# Mutations at a minibinder interface with a putative pterin-4-alpha-carbinolamine dehydratase

A phenylalanine on an exposed strand marked the site on this target, a putative bacterial pterin-4-alpha-carbinolamine dehydratase. An 82-residue minibinder approached it with both a helix and a strand.

Target sequence: MTAQELAQQHCTPQKGAHKRLSGETLAKHLLTVPGWIEADNHIAKDFQFTDYEQVVGFVNQVAALATAEDHHPDIMFGFNRVRIVFTTHSVRGVSMNDLICAARIEAMRSA

Starting binder: GSEEEKKIKEFLDEELEKAKEKNPKLGEVVAKWVENIFESYKKKGKLPNETIRIYFWKDPKDEDDYSGIEFSKESLEEYLKR

Computed backbone of the complex, before any changes:
């Protein structure tokens, strides 16, 4: 599946352990979203910006996406940096929802 | 709107004020997020089904020193019981 194809999908309720991604399956999906790294059943990426106005603009775009998909990351932001962290609590780990949202965020930046 | 809508607005406004009291930069971002949540509720009748966590790094040299808030479904449900 290409990054563009993944970014066109929508988050859906994730139920059951079979929806959890791990190991090589997760690693292969992460290749489609460069810079997103798995740790402790989460995926995360840091984004760097030249000024705070760009940080606020980016965080606000992520907020709109998260509300539209009903799948919300943890967001940490500073004057020049944002860290976005996704996980899917209902599967106690990473699901396709996390990857879809990561891909949608990457698509926002390429547009 | 409805009595539930008014309570949801009150809850979101209180959470925004907590964020502003902790840090103006955190408040700036939370204000937009609160707006998105309330508009989504008005259009679709749905609230976030997950805890939303937003943190501001006050000192770029110390990532463990931050201001943050959490919006949880449980906190909202408790508020609606008032």

All structures were modelled, and every verdict on binding came from a computed assessment of the interface, not a measurement.

The binder's first strand paired with target I75 and that phenylalanine, F77, while its second helix lay across the target's helical surface. Each trial was compared with the reference, the best design so far, which stayed in place unless stated. Mutated positions are the binder's, and their contact partners are the target's.

## The paired strand and adjoining helix

Trial 1 changed N to P at position 36, which touched target T67, and Y to A at position 55, which packed on M76 and paired with I75 and F77. This was predicted to diminish binding. Alanine kept the backbone pairing but lost M76, and proline, though still touching T67, may have strained the helix.

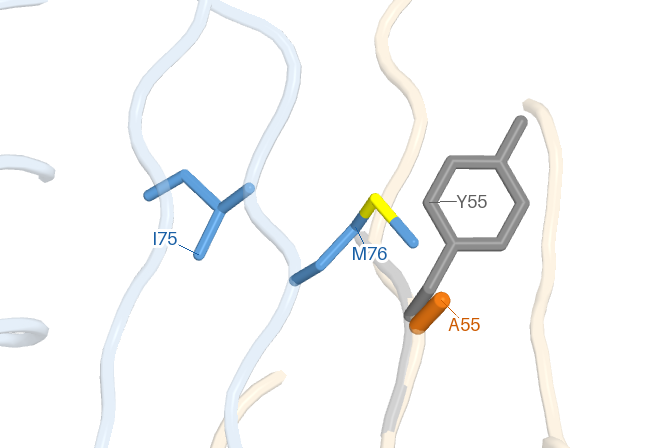
Y to A at position 55 near target I75 and M76, with the old side chain gray, the new one orange and target residues blue. These views use one predicted model apiece and draw its polar contacts as dashes; the description keeps to bonds found in a majority of the models.

Trial 2 combined F to L at position 56, which covered target F77, G78 and F79, with E to K at position 63, which formed salt bridges with R81 and R83. The pair was predicted to be harmful. Leucine reached only F77, and lysine put a positive charge beside R81; either could account for the result.

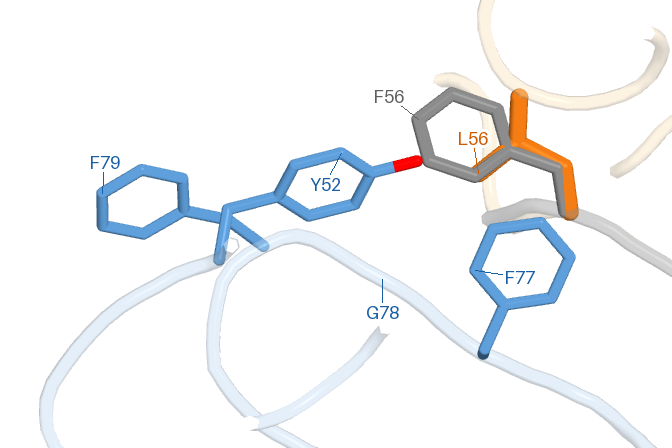
F to L at position 56, with target F77, G78 and F79.

## The helical face

In trial 3, K to Y at position 25, against target Y52, accompanied S to T at position 40, which grazed T67. Both together were predicted to be tolerated. Tyrosine added F79 and threonine packed on T67, but these peripheral contacts apparently offered little.

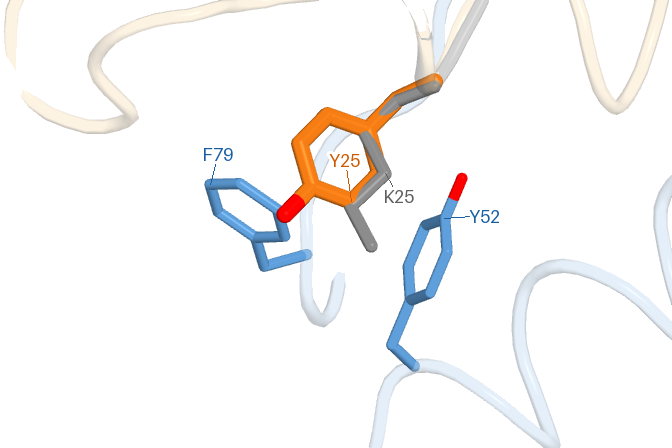
K to Y at position 25, with target Y52 and F79.

Trial 4 made W to F at position 33, which lay on target A63, H72 and I75, and S to K at position 40, at the edge of T67. The combination was predicted to be advantageous and became the reference. Phenylalanine retained A63 and I75, while lysine packed on T67 and hydrogen-bonded to its backbone. Binder N49 also gained a bond to D70. Lysine's reach or the smaller ring's fit may have helped.

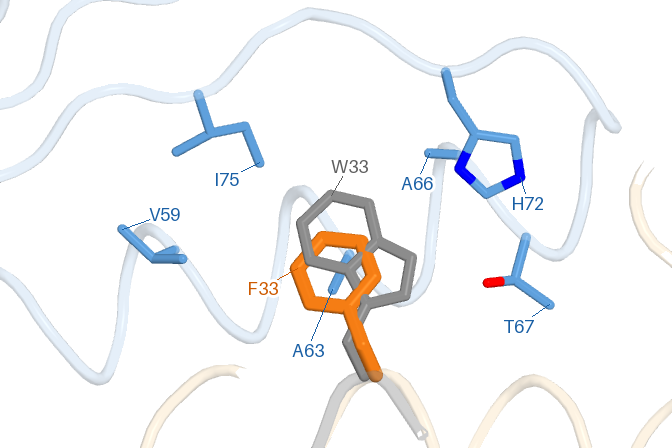
W to F at position 33, with target A63, H72 and I75.

Trial 5 introduced E to K at position 28, which rested on target V56, and K to R at position 40, which bonded to the T67 backbone. The mutations were predicted to be damaging. New salt bridges formed, from K28 to target E53 and from R40 to target D70, but perhaps these did not repay the lost V56 packing and backbone bond.

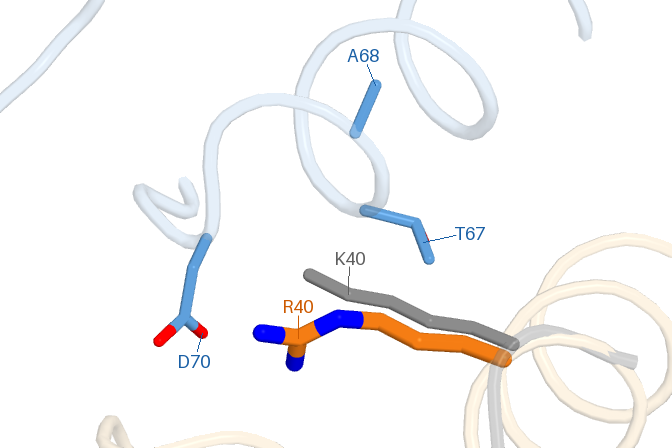
K to R at position 40, with target T67 and D70.

## Aromatic residues of the helix and strand

Trial 6 paired F to T at position 33, on target A63 and I75, with W to M at position 57, which spanned M76, F77, G78, R81 and R83. This was predicted to diminish binding sharply. Threonine bonded to target N60, methionine kept only the backbone pairing, and the binder shifted, probably because so much aromatic packing had gone.

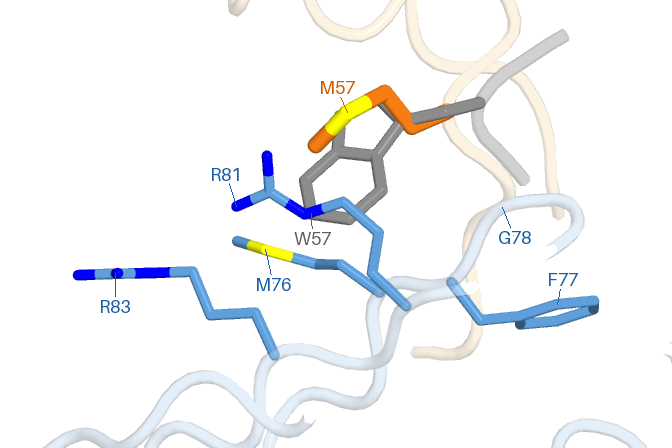
W to M at position 57, with target M76, F77, G78, R81 and R83.

Trial 7 tested L to Q at position 26, which brushed target F77, and F to H at position 33, over A63 and I75. The result was predicted to be very harmful. Histidine lost I75, and glutamine only skimmed Y52 and F77. Such modest contact changes did not explain the size of the effect.

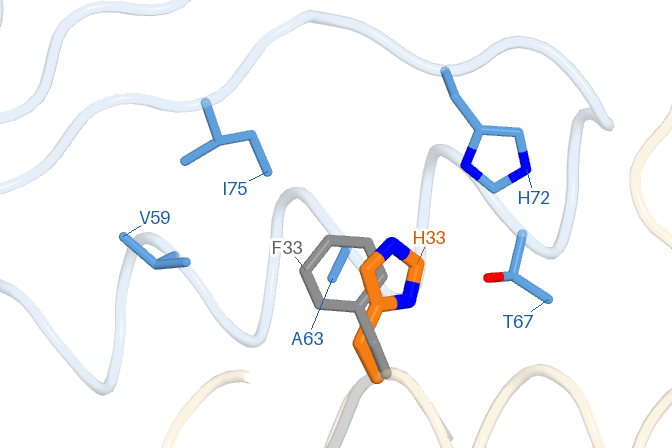
F to H at position 33, with target A63 and I75.

In trial 8, the mutations were I to R at position 52, against target H72, and F to Y at position 56, along F77 to F79. They were predicted to be severely damaging. Arginine hydrogen-bonded to H72, but tyrosine lost F79 and binder N49 lost its bonds to D70. Added polarity may have suited this packed strand poorly.

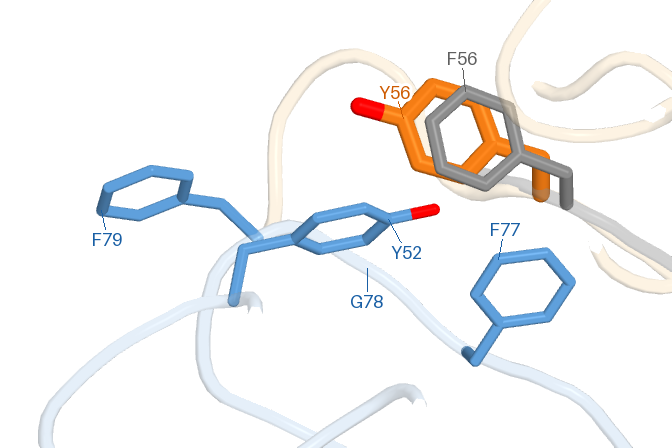
F to Y at position 56, with target F77, G78 and F79.

## The loops and neighboring positions

Trial 9 changed N to S at position 36, on target T67, and E to S at position 63, the partner of R81 and R83. Binding was predicted to diminish. S36 scarcely reached T67, and S63 made no lasting contact. As in trial 2, losing the salt bridges was a plausible cause.

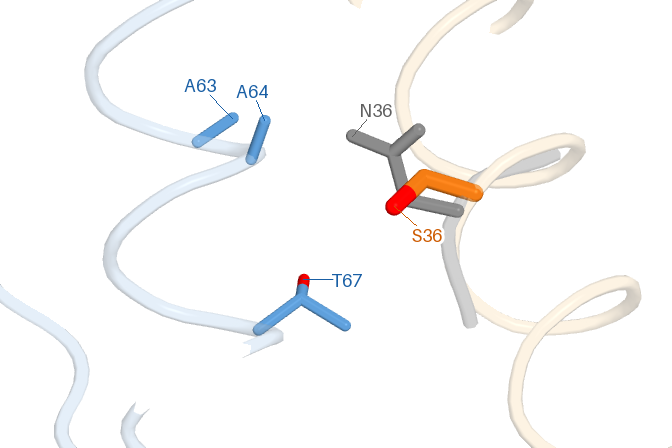
N to S at position 36, with target A63, A64 and T67.

Trial 10 brought together N to S at position 49, which hydrogen-bonded to target D70, and P to D at position 60, which lightly touched R81. These mutations were predicted to boost binding and were carried into the reference. Serine preserved the D70 bonds. Aspartate packed on G78 and bonded to the backbone of F79, N80 and R81. A carboxylate readily accepts bonds from backbone amides, making it the likelier contributor, although it was not tested alone.

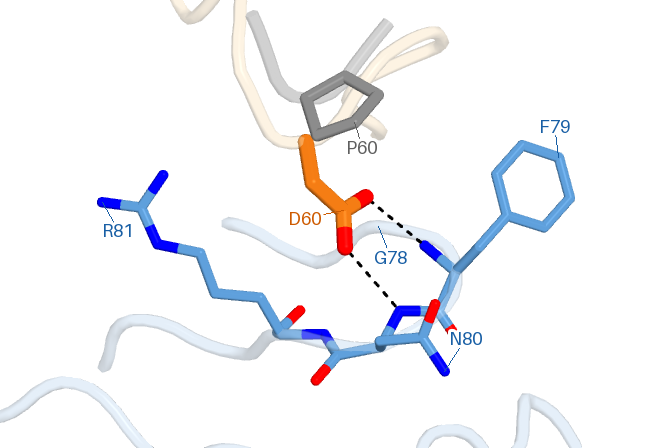
P to D at position 60, with target G78, F79, N80 and R81.

Trial 11 made L to V at position 16, away from the target, and I to V at position 54, on target F77. The substitutions were predicted to be harmless. Valine at 54 still met F77, suggesting that a smaller branched side chain sufficed.

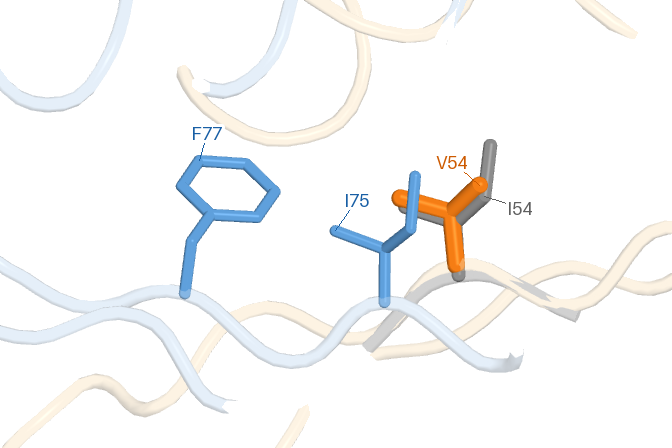
I to V at position 54, with target I75 and F77.

For trial 12, N to L at position 36, on target T67, was joined by S to E at position 75, outside the interface. This was predicted to be tolerated. Leucine extended its packing to target A63 and A64 without evident benefit, and the glutamate stayed clear of the target.

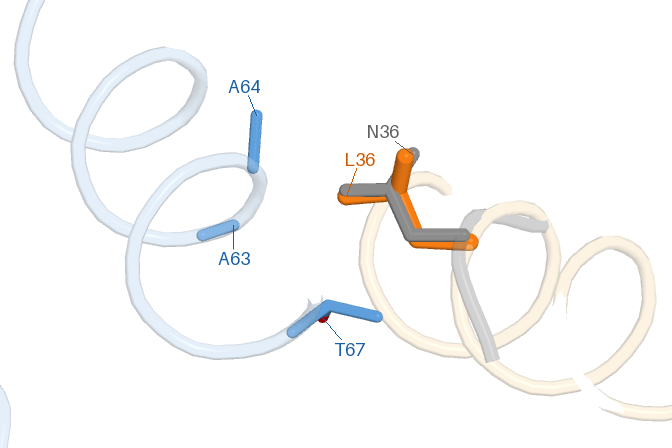
N to L at position 36, with target A63, A64 and T67.

Trial 13 combined L to A at position 47, which grazed target D70, with D to P at position 60, which held the G78 to R81 loop. The pair was predicted to be highly damaging. Neither new residue kept steady contact, and the binder moved. Losing the loop bonds probably mattered, but earlier references also had proline here, so removing the leucine may have contributed.

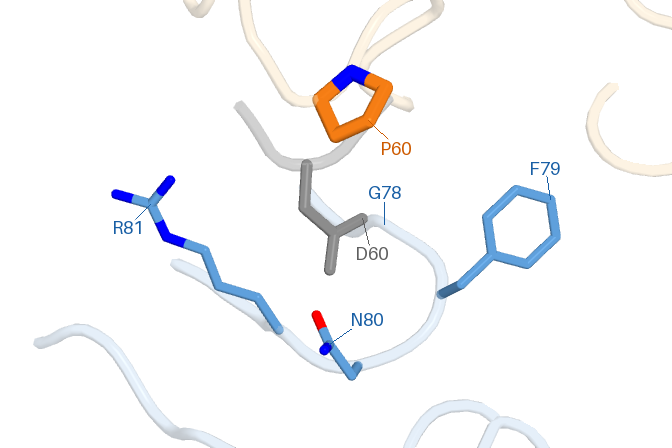
D to P at position 60, with target G78, F79, N80 and R81.

## The hydrophobic surface and its rim

Trial 14 introduced F to L at position 33, on target A63 and I75, and W to L at position 57, across M76 to G78 and both arginines. These were predicted to be harmful. In a shifted pose, L33 met target V59, N60 and A63, while L57 kept the backbone pairing but packed only on G78. Like methionine, leucine seemed too small to replace the indole.

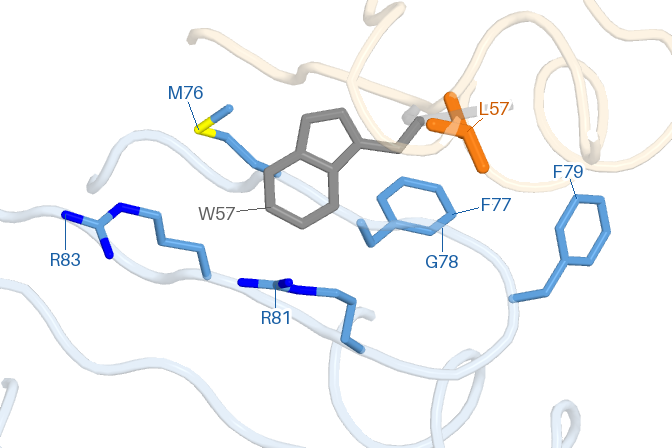
W to L at position 57, with target M76, G78, R81 and R83.

Trial 15 tested L to P at position 26, just touching target F77, and V to T at position 29, against V59 and F77. The mutations were predicted to diminish binding greatly. The binder shifted, with threonine leaving V59 and bonding to target Y52. Proline may have distorted the helix, and a hydroxyl may have fitted the nonpolar patch poorly.

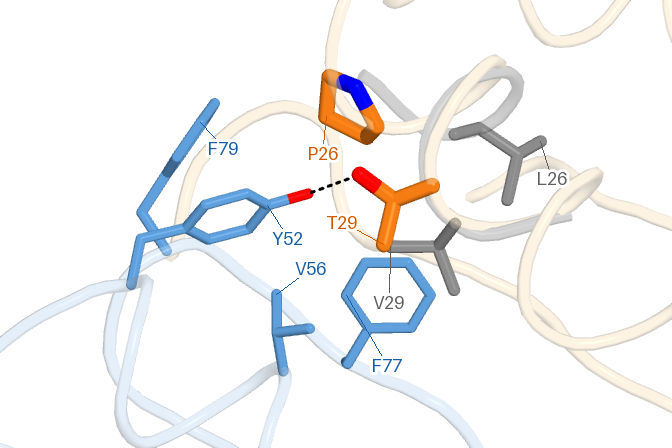
V to T at position 29 and L to P at position 26, with the old binder overlaid on the new pose near target Y52, V56, F77 and F79.

Trial 16 paired F to N at position 33, on target A63 and I75, with N to L at position 36, on T67. The combination was predicted to be harmless. Asparagine hardly reached A63, whereas leucine covered A63, A64 and T67 and may have compensated. Position 33 therefore did not strictly require a ring.

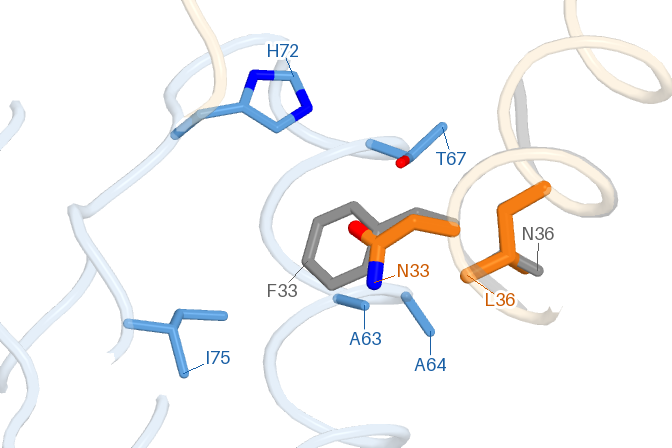
N to L at position 36 and F to N at position 33, with target A63, A64, T67 and I75.

Trial 17 changed E to K at position 50, which hydrogen-bonded to target H71 and the H72 backbone, and D to V at position 60, bonded to the backbone of F79 to R81. This was predicted to be damaging. Lysine only brushed D70 and H71. Valine packed on G78 and R81 but bonded solely through its own backbone. The loss of either carboxylate could have been responsible.

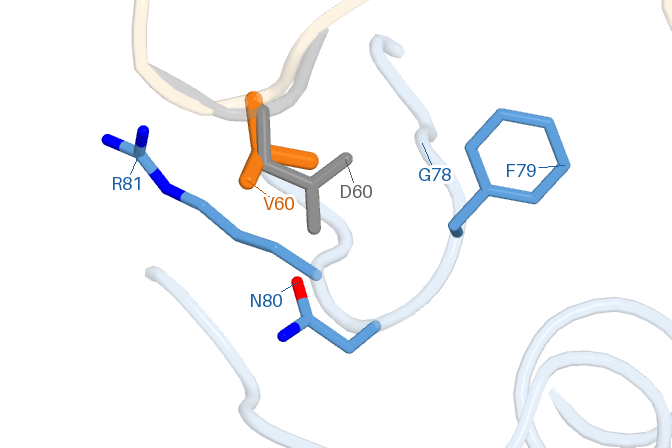
D to V at position 60, with target G78, F79, N80 and R81.

## What the target favored

The best design came from trial 10 and carried W to F at position 33, S to K at position 40, N to S at position 49 and P to D at position 60. It was predicted to bind far better than the start, with a confidently modelled interface.

Final binder: GSEEEKKIKEFLDEELEKAKEKNPKLGEVVAKFVENIFEKYKKKGKLPSETIRIYFWKDDKDEDDYSGIEFSKESLEEYLKR

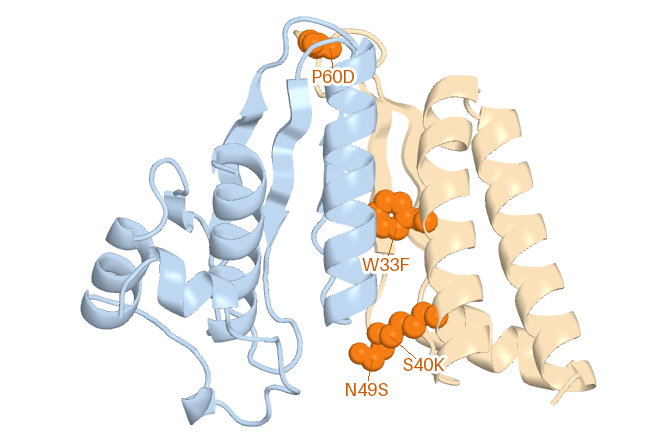
The final complex, with the target pale blue, the binder pale orange and side chains differing from the start as orange spheres.

Because mutations came in pairs, individual preferences remained inferences. The predictions favored a strand paired with target I75 and F77, carrying large aromatics at binder positions 55 to 57 and branched hydrophobic residues at 52 and 54. On the helix, they favored leucine at 26, valine at 29 and lysine at 40, with packing on target A63 supplied by phenylalanine at 33 or leucine at 36. In the loops, they favored serine at 49 beside target D70 and acidic residues at 50, 60 and 63, facing the target's histidines, loop backbone and arginines, respectively.

Designs fared worse in the predictions when they put prolines in the contacting helix, shrank the strand's aromatics, added polar groups near target F77 or removed those loop carboxylates. Extra packing or salt bridges at the periphery did not assure a predicted gain.